Designing a minibinder for a DUF2487 family protein

The target is a DUF2487 family protein from Bacillaceae.

Target sequence: MRWTPKDIDTFEEAREYIDTVLIPLVPVSFEKEMKQSASMYDFINMLTAAIENQFKGRIMLLPSLAYLTSLSIDKRMDQVKAWTAEVGSFKNICFITSDNEWKAREQELEGTLIWIPSIPLEHLEENQIRAMINDQARQVFDLFTRKWNES

Starting binder: DDDDEVKFLLPQMESFKRYLKIIGKTKDPDAKKMIKSDYDFILEMLEELADDDDVDDDDKDQLKIAIRSFKSMIKDVLAAALDDDDDDDD

Folding the sequences together gives this model.
Amino acid sequence: MRWTPKDIDTFEEAREYIDTVLIPLVPVSFEKEMKQSASMYDFINMLTAAIENQFKGRIMLLPSLAYLTSLSIDKRMDQVKAWTAEVGSFKNICFITSDNEWKAREQELEGTLIWIPSIPLEHLEENQIRAMINDQARQVFDLFTRKWNES
Amino acid sequence: DDDDEVKFLLPQMESFKRYLKIIGKTKDPDAKKMIKSDYDFILEMLEELADDDDVDDDDKDQLKIAIRSFKSMIKDVLAAALDDDDDDDD
């Protein structure tokens, strides 16, 4: 399920099955690392779309949480904690990112943080992009399946 | 918990190795920096799990083999990428 009016119209009927919220964390940098932040955004956006396509009946994919890399990690953490508070009714709260600063402080998050190495898609052919995205989406699927089945 | 991290991190390492063989010849300095950063972070996580008392001995042994392989493979790939820098056009 995605954050669209059409999908929200069906949410009440799907509520008992949509038990996981997936929150993409994407960087925005305007100076030294502008291209790198755009590459991470591009990768995470493509990956999360593929994940949602595989798990439509169980995952709500939120709009990406964009953050300025010029802000301290503490200020960025405050933003994420506000989102966590709003979605606290979901059984499973998952964040997905390629920014290792989030992974280094994952204990401060109330949810599961999934870190994926960012691969610069602009250096891949279309078939390589599709294969890589599907491979990563499969690995995230395997992680969710294990977590969903833990007693 | 740590079992889930090992089961996720090892396939992530293998995926990174596969895609590095594709992109490791890039001349883009931004891509090289991202690759190096990802390598260092994956290695750090592997080493932390290998030293974690809550990780069972079979997983620790698997992690130590993976770390050795990862260091060796990346050394070869990065060396090849550096050799592809065109010093002979001068």
């Amino acid at each position: 399920m995605r954050w669209t009016p059409k999908d929200i119209d069906t949410f009440e009927e799907a509520r008992e099955y949509i038990d996981t919220v997936l929150i993409p964390l994407v960087p925005v940098s305007f100076e030294k690392e502008m291209k790198q932040s755009a590459s991470m955004y591009d990768f995470i956006n493509m990956l999360t779309a593929a994940i949602e396509n595989q798990f439509k009946g169980r995952i709500m994919l939120l709009p990406s949480l964009a953050y300025l890399t010029s802000l301290s990690i503490d200020k960025r953490m405050d933003q994420v904690k506000a989102w966590t508070a709003e979605v606290g009714s979901f059984k499973n709260i998952c964040f997905i990112t390629s920014d290792n600063e989030w992974k280094a402080r994952e204990q401060e998050l109330e949810g599961t943080l999934i870190w994926i190495p960012s691969i610069p898609l602009e250096h891949l052919e279309e078939n390589q992009i599709r294969a890589m995205i599907n491979d990563q989406a499969r690995q995230v699927f395997d992680l969710f399946t294990r977590k969903w089945n833990e007693s | 918990d740590d079992d889930d991290e090992v089961k996720f991190l090892l396939p992530q390492m293998e995926s990174f190795k596969r895609y590095l063989k594709i992109i490791g010849k890039t001349k883009d300095p931004d891509a090289k920096k991202m690759i190096k950063s990802d390598y260092d972070f994956i290695l750090e996580m592997l080493e932390e799990l290998a030293d974690d008392d809550d990780v069972d001995d079979d997983d620790k042994d698997q992690l130590k083999i993976a770390i050795r392989s990862f260091k060796s493979m990346i050394k070869d790939v990065l060396a090849a990428a550096l050799d592809d820098d065109d010093d002979d056009d001068d």

Every structure and every change in binding described here is computed rather than measured.

Problem: Does D1E/Y19R/D38G make the starting binder bind the target better?

Solution: No, predicted binding is far worse. On the binder's first helix, R19 keeps tyrosine's contacts with target I119 and M132 and adds hydrogen bonds to Q136 and the P117 backbone. On the second helix, G38 loses aspartate's hydrogen bond to the target's S118 backbone and most of its contact with P117. Binder position 1 is peripheral either way. Glycine may also loosen the helix, but no mutation can be singled out. The starting design remains the running best.

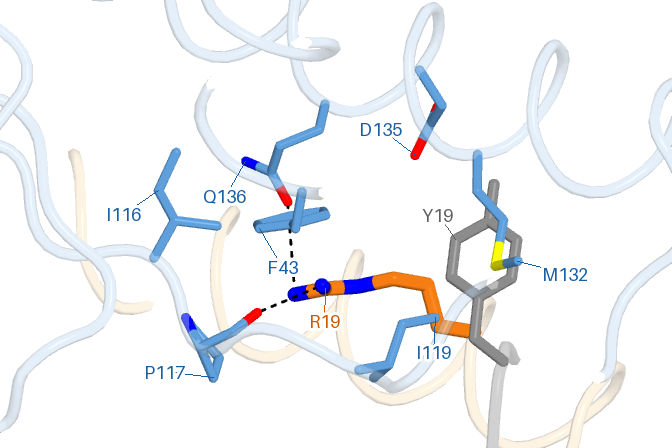
Y19R, with the old side chain gray, the new one orange and target residues, including P117, I119, M132 and Q136, blue. These views use one predicted model apiece and draw its polar contacts as dashes; only those that persist from model to model count as bonds in the text.

Problem: Is F8E/A31G/F41M affinity-enhancing, affinity-reducing or affinity-neutral?

Solution: Strongly affinity-reducing, by prediction. F8, on the binder's first helix, lies against target I114, I116, Q139 and L143. Glutamate abandons this largely hydrophobic patch for a salt bridge to target R146, probably a poor trade. On the binder's second helix, G31 loses target P120 and H123, while M41 keeps phenylalanine's partners.

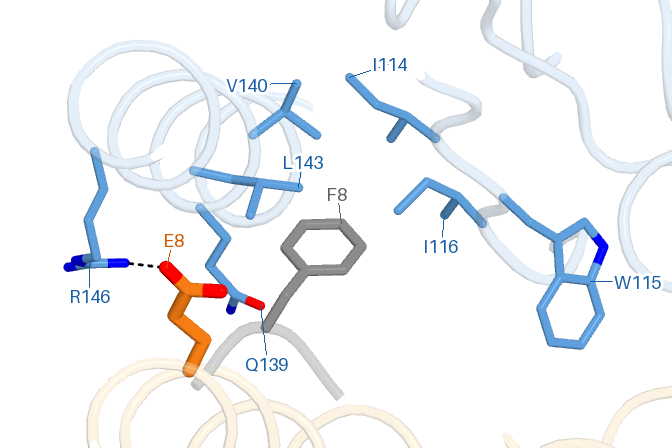
F8E beside target I114, I116, L143 and R146.

Problem: Any binding benefit from Y19M/D28H/M45W?

Solution: None, it is a large predicted liability. Binder M19 still meets target I119 and M132. In the binder's loop, H28 gives up aspartate's salt bridge to target K35 and hydrogen bond to H123. On the second helix, the bulkier W45 retains target K103 but loses W115. Either loss could contribute.

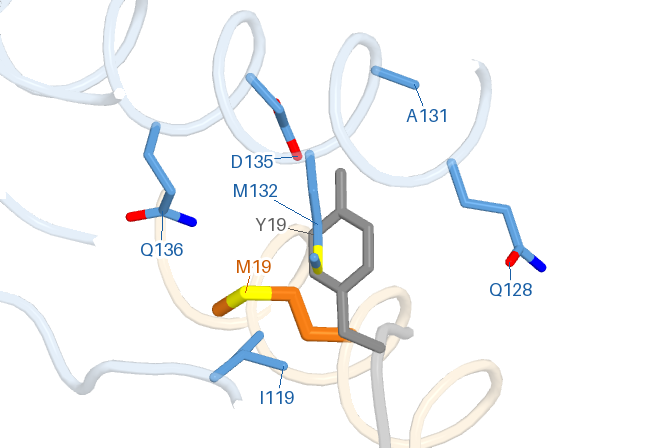
Y19M beside target I119, M132 and Q136.

Problem: Does Y19F alone improve binding?

Solution: No, predicted binding stays about the same. The ring still rests on target I119 and M132 and now reaches P120, suggesting that tyrosine's hydroxyl is dispensable here. The running best keeps Y19.

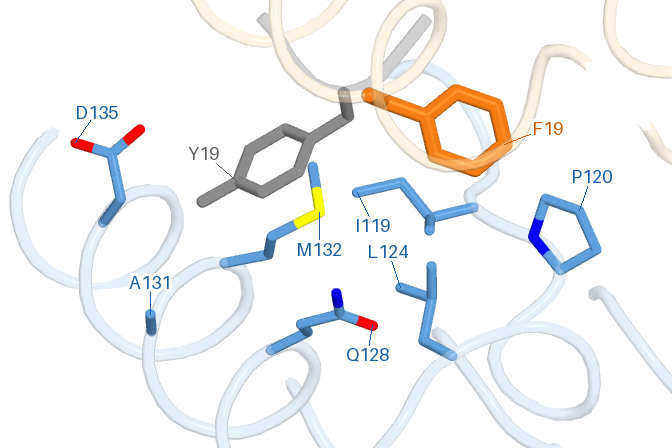
Y19F near target I119, P120 and M132.

Problem: How would you categorise the effect of Q12W on affinity?

Solution: Sharply affinity-reducing in the model. Q12, on the binder's first helix, hydrogen-bonds to target Q136 and Q139. Tryptophan keeps a bond to Q136 and spreads over target W115, I116 and P117, but loses the bonds to Q139, while binder F8 slips off target I114. The large ring seems to disturb a polar fit that extra hydrophobic contact cannot replace.

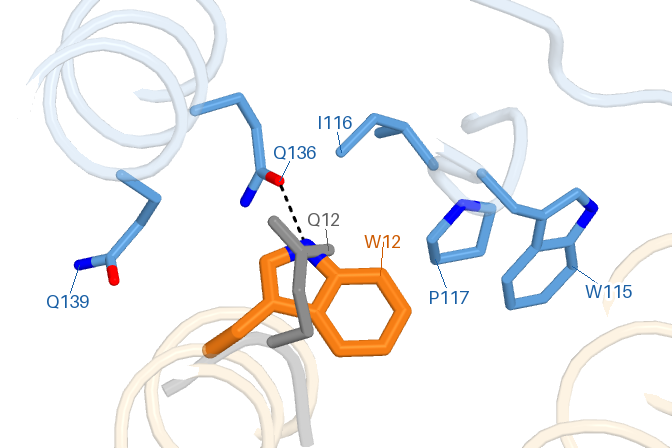
Q12W among target W115, I116, P117, Q136 and Q139.

Problem: Is anything gained from M34N/F41V/I42F?

Solution: Nothing, the computed penalty is heavy. All three sit on the binder's second helix. N34 loses target S39, the smaller V41 no longer reaches target K103, and F42 keeps isoleucine's contacts with target W115 and P117. Binder S15 also loses its hydrogen bonds to target D135 and Q139, so reshaping one helix may unsettle the other.

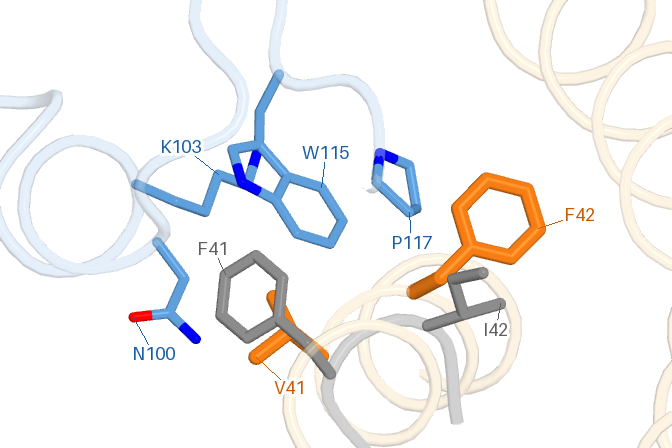
F41V and I42F with target N100, K103, W115 and P117.

Problem: Does D1Y/Y19A/I42G strengthen binding?

Solution: No, modelled binding falls steeply. Binder Y1 finds no lasting partner, A19 still touches target I119 and M132, and G42 only grazes target W115, where isoleucine covered both W115 and P117. Binder Q12 and S15 lose their hydrogen bonds to target Q139. Removing so much side chain plausibly leaves the interface underfilled.

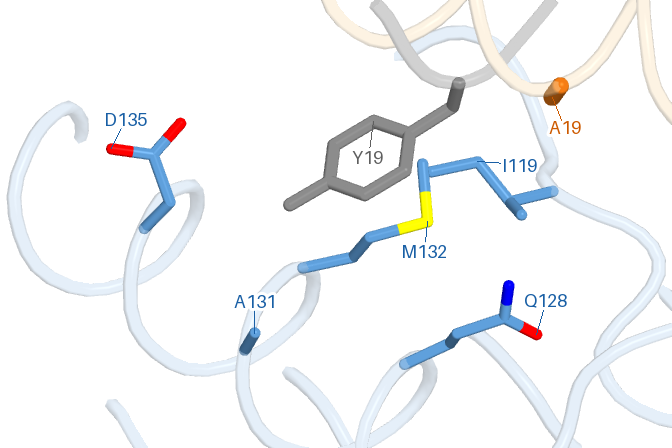
Y19A beside target I119 and M132.

Problem: Does A31T count as enhancing, reducing or neutral?

Solution: Affinity-neutral, as predicted. Like alanine, threonine sits against target P120 and H123, and its hydroxyl adds a hydrogen bond to H123. That bond may merely repay the cost of shedding water. The mutation is not kept.

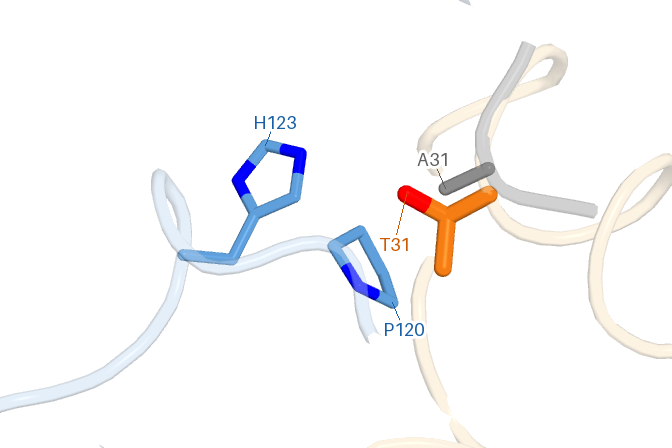
A31T with target P120 and H123.

Problem: Any benefit from D38N?

Solution: No predicted benefit, and no harm. Asparagine preserves both the contact with target P117 and the hydrogen bond to the S118 backbone, which suggests that the negative charge is unnecessary. The starting design is still the running best.

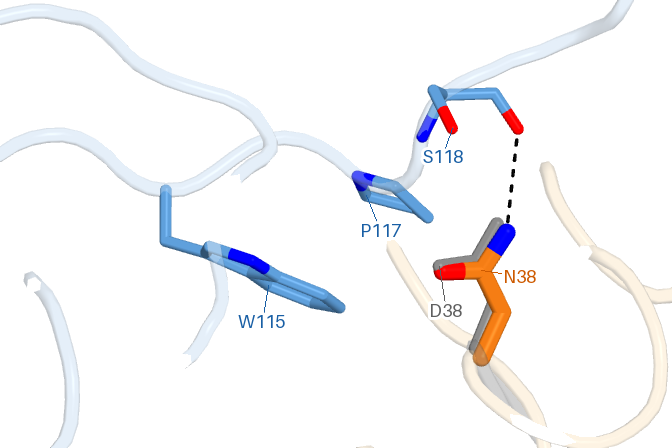
D38N beside target W115, P117 and S118.

Problem: Does L46Q make the binder bind better?

Solution: Yes, predicted binding goes up. Neither leucine nor glutamine at this second-helix position makes lasting contact with the target. Nearby, binder D38 gains target W115 and binder I42 loses target P117, but these changes do not explain the improvement, which may be indirect. The L46Q design becomes the running best.

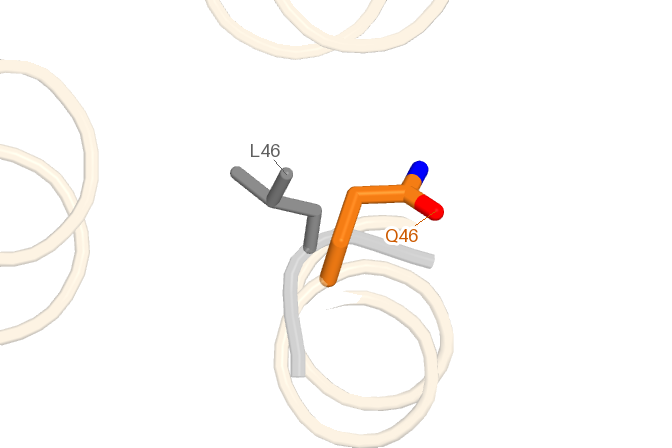
L46Q, with no target residue close enough to draw.

Problem: Added to L46Q, which category does Y19F/D38N/M45L fall into?

Solution: Strongly affinity-reducing, by computation. The binder shifts on the target. F19 loses the contacts that tyrosine makes in the running best with target I119, M132 and D135, and L45 loses target W115, while N38 keeps its hydrogen bond. Y19F and D38N are each neutral in the starting design, which casts suspicion on M45L, although the combination or the new background could be responsible.

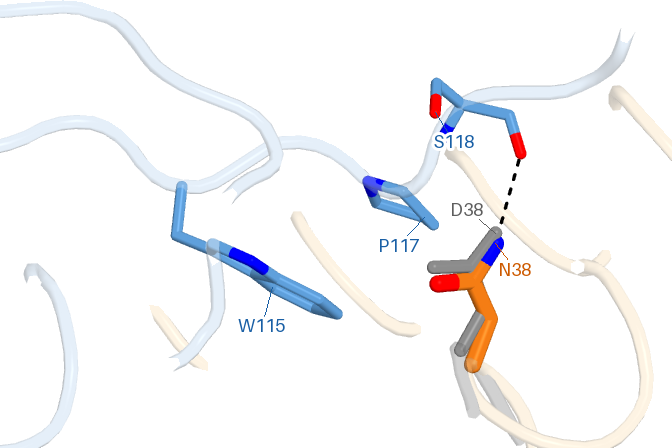
D38N near target W115, P117 and S118.

Problem: Does F8Q/D38G/I42V offer any advantage?

Solution: None, it is a severe predicted liability. No reliable bound arrangement emerges, so the new contacts are unknown. In the running best, binder F8 covers the target's I114, I116, V140 and L143, binder D38 bonds to the target's S118 backbone, and binder I42 leans on target W115. A polar replacement and two smaller side chains may remove too much support at once.

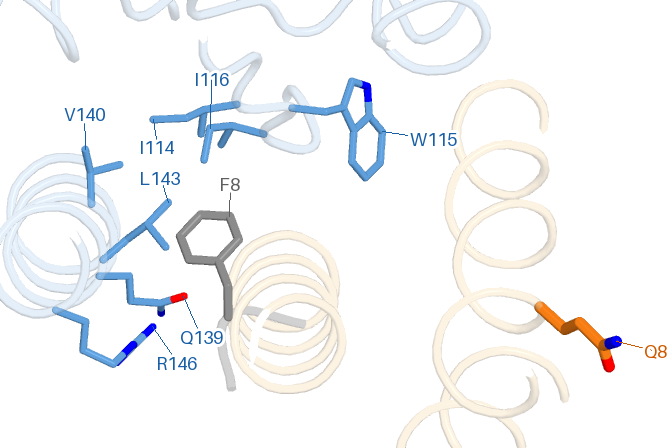
F8Q laid onto the earlier design's pose, near target I114, I116, V140 and L143.

Problem: Is binding any better with D4R/P11R/A31I?

Solution: No, it is predicted to be worse. Early in the binder's first helix, D4 pairs with target R146 but sits near the like-charged E150. Arginine reverses this, pairing with E150 and facing R146, so a repulsion remains. Binder R11 keeps proline's contact with target Q139, and binder I31 touches target H123 as well as P120. The contacts do not identify which mutation costs most.

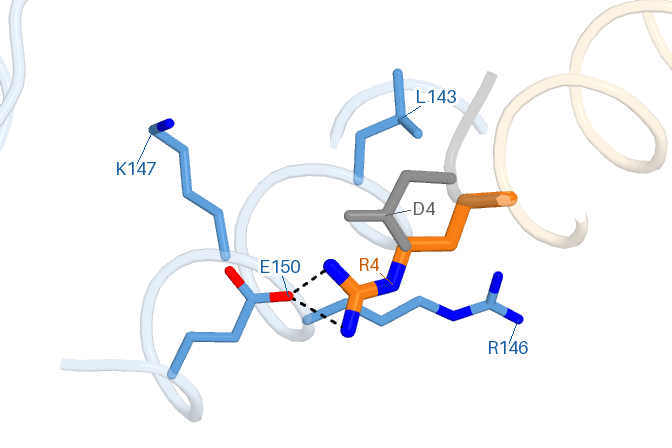
D4R with target L143, R146, K147 and E150.

Problem: Is S15I enhancing, reducing or neutral for affinity?

Solution: Affinity-reducing in the prediction. S15, on the binder's first helix, hydrogen-bonds to target D135 and Q139. Isoleucine's side chain cannot do so and finds no stable contact. The binder repositions, bringing its D58 and D61 to target K147 and R146 respectively. A small polar residue appears to suit position 15, and the new salt bridges do not compensate.

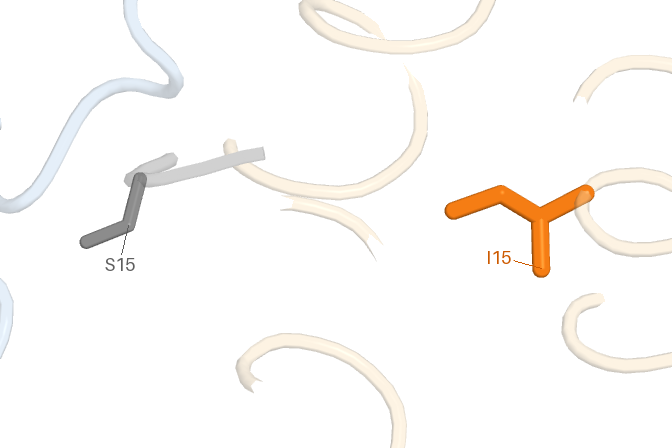
S15I, with the old binder laid onto the new pose and no target residue close enough to draw.

Problem: Any binding benefit from E5Q/F8S/M45E?

Solution: None, the model finds it far worse and cannot place the binder with confidence. Q5 removes the first-helix charge that pairs with target K103, though that charge also lies near target E106. S8 removes the ring from the hydrophobic patch, and E45 puts a charge where methionine lies against target K103 and W115. Lost hydrophobic packing is a plausible cause.

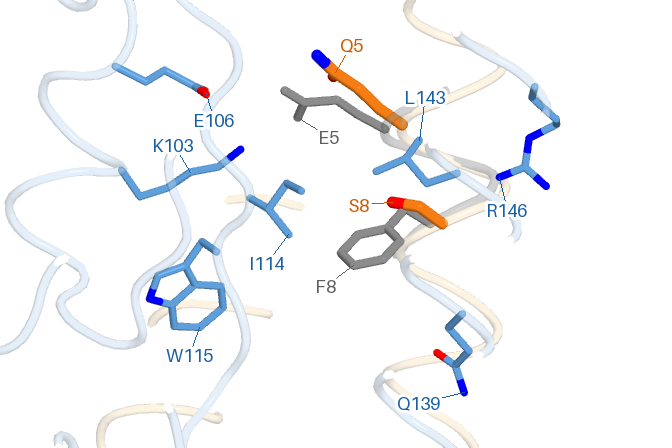
F8S and E5Q with target K103, E106, I114 and L143.

Problem: Does P11G/Y19F/L49Y improve binding?

Solution: Yes, computed binding rises. Binder F19 trades tyrosine's contacts with target M132 and D135 for P120 and L124, keeping I119, and binder I22 joins it on L124. G11 only brushes target Q139, where proline rested, and Y49 on the second helix just reaches target K103, where leucine had no steady contact. Removing a proline may let the first helix settle, but the credit cannot be divided. All three mutations join L46Q in the running best.

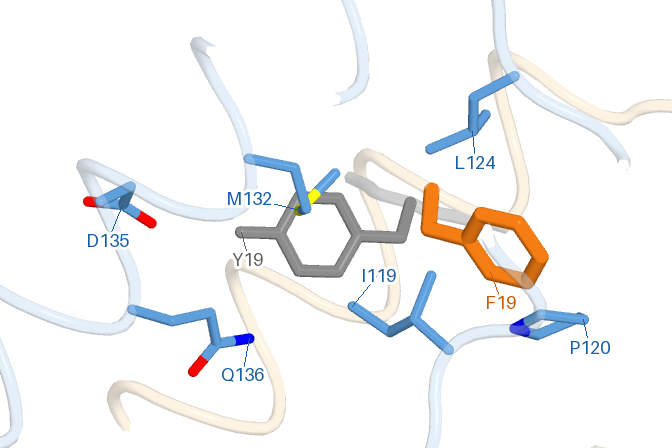
Y19F among target I119, P120, L124 and M132.

Problem: How would you classify Q12S/S15I/D38N?

Solution: Heavily affinity-reducing, by prediction. The binder moves, and neither S12 nor I15 holds the target, so their predecessors' hydrogen bonds to target D135, Q136 and Q139 disappear. Binder N38 keeps aspartate's contacts. Since S15I alone is unfavorable and D38N alone is neutral in earlier designs, the first-helix mutations are the likelier cause.

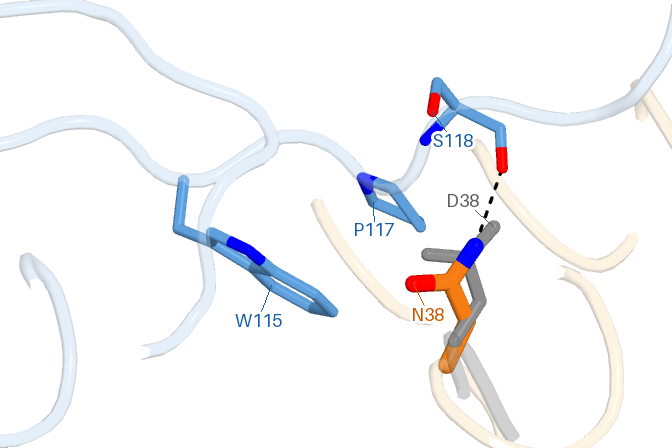
D38N with target W115, P117 and S118.

The best design overall carries P11G/Y19F/L46Q/L49Y and is predicted to bind better than the start, with a confidently modelled interface: DDDDEVKFLLGQMESFKRFLKIIGKTKDPDAKKMIKSDYDFILEMQEEYADDDDVDDDDKDQLKIAIRSFKSMIKDVLAAALDDDDDDDD

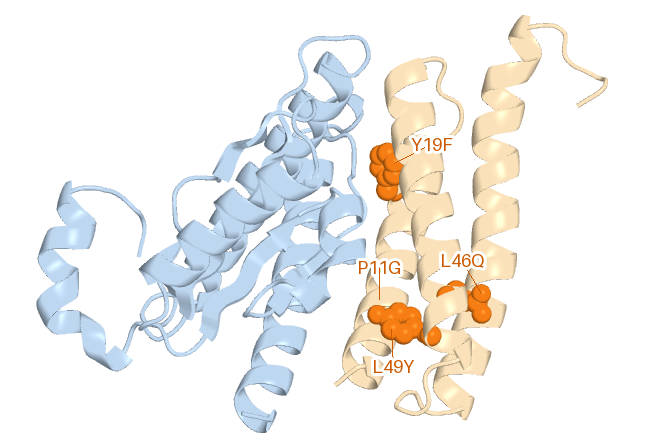
The final complex, with the target pale blue, the binder pale orange and the side chains that differ from the start as orange spheres.

What, then, does this target want? On the binder's first helix, the predictions favor a polar center between hydrophobic anchors. F8 covers target I114, I116, V140 and L143, and an aromatic ring at binder position 19 meets target I119. Between them, binder Q12 and S15 hydrogen-bond to the target's D135, Q136 and Q139 cluster. These two have the clearest evidence, since a bulkier hydrophobic residue at either alone lowers predicted binding.

On the second helix, the predictions favor aspartate or asparagine at position 38 for the target's S118 backbone, and hydrophobic F41, I42 and M45 around target W115, although support for that trio comes only from combined mutations. The favored designs also keep acidic binder residues D4, E5 and D28 opposite target R146, K103 and K35 respectively, along with glutamine at binder position 46, outside the direct contacts.

The predictions argue against polar replacements for binder F8, glycine at binder positions 31, 38 or 42, and lost salt bridges, all seen only in combinations. Most directly, they argue against trading the central hydrogen bonds for hydrophobic bulk.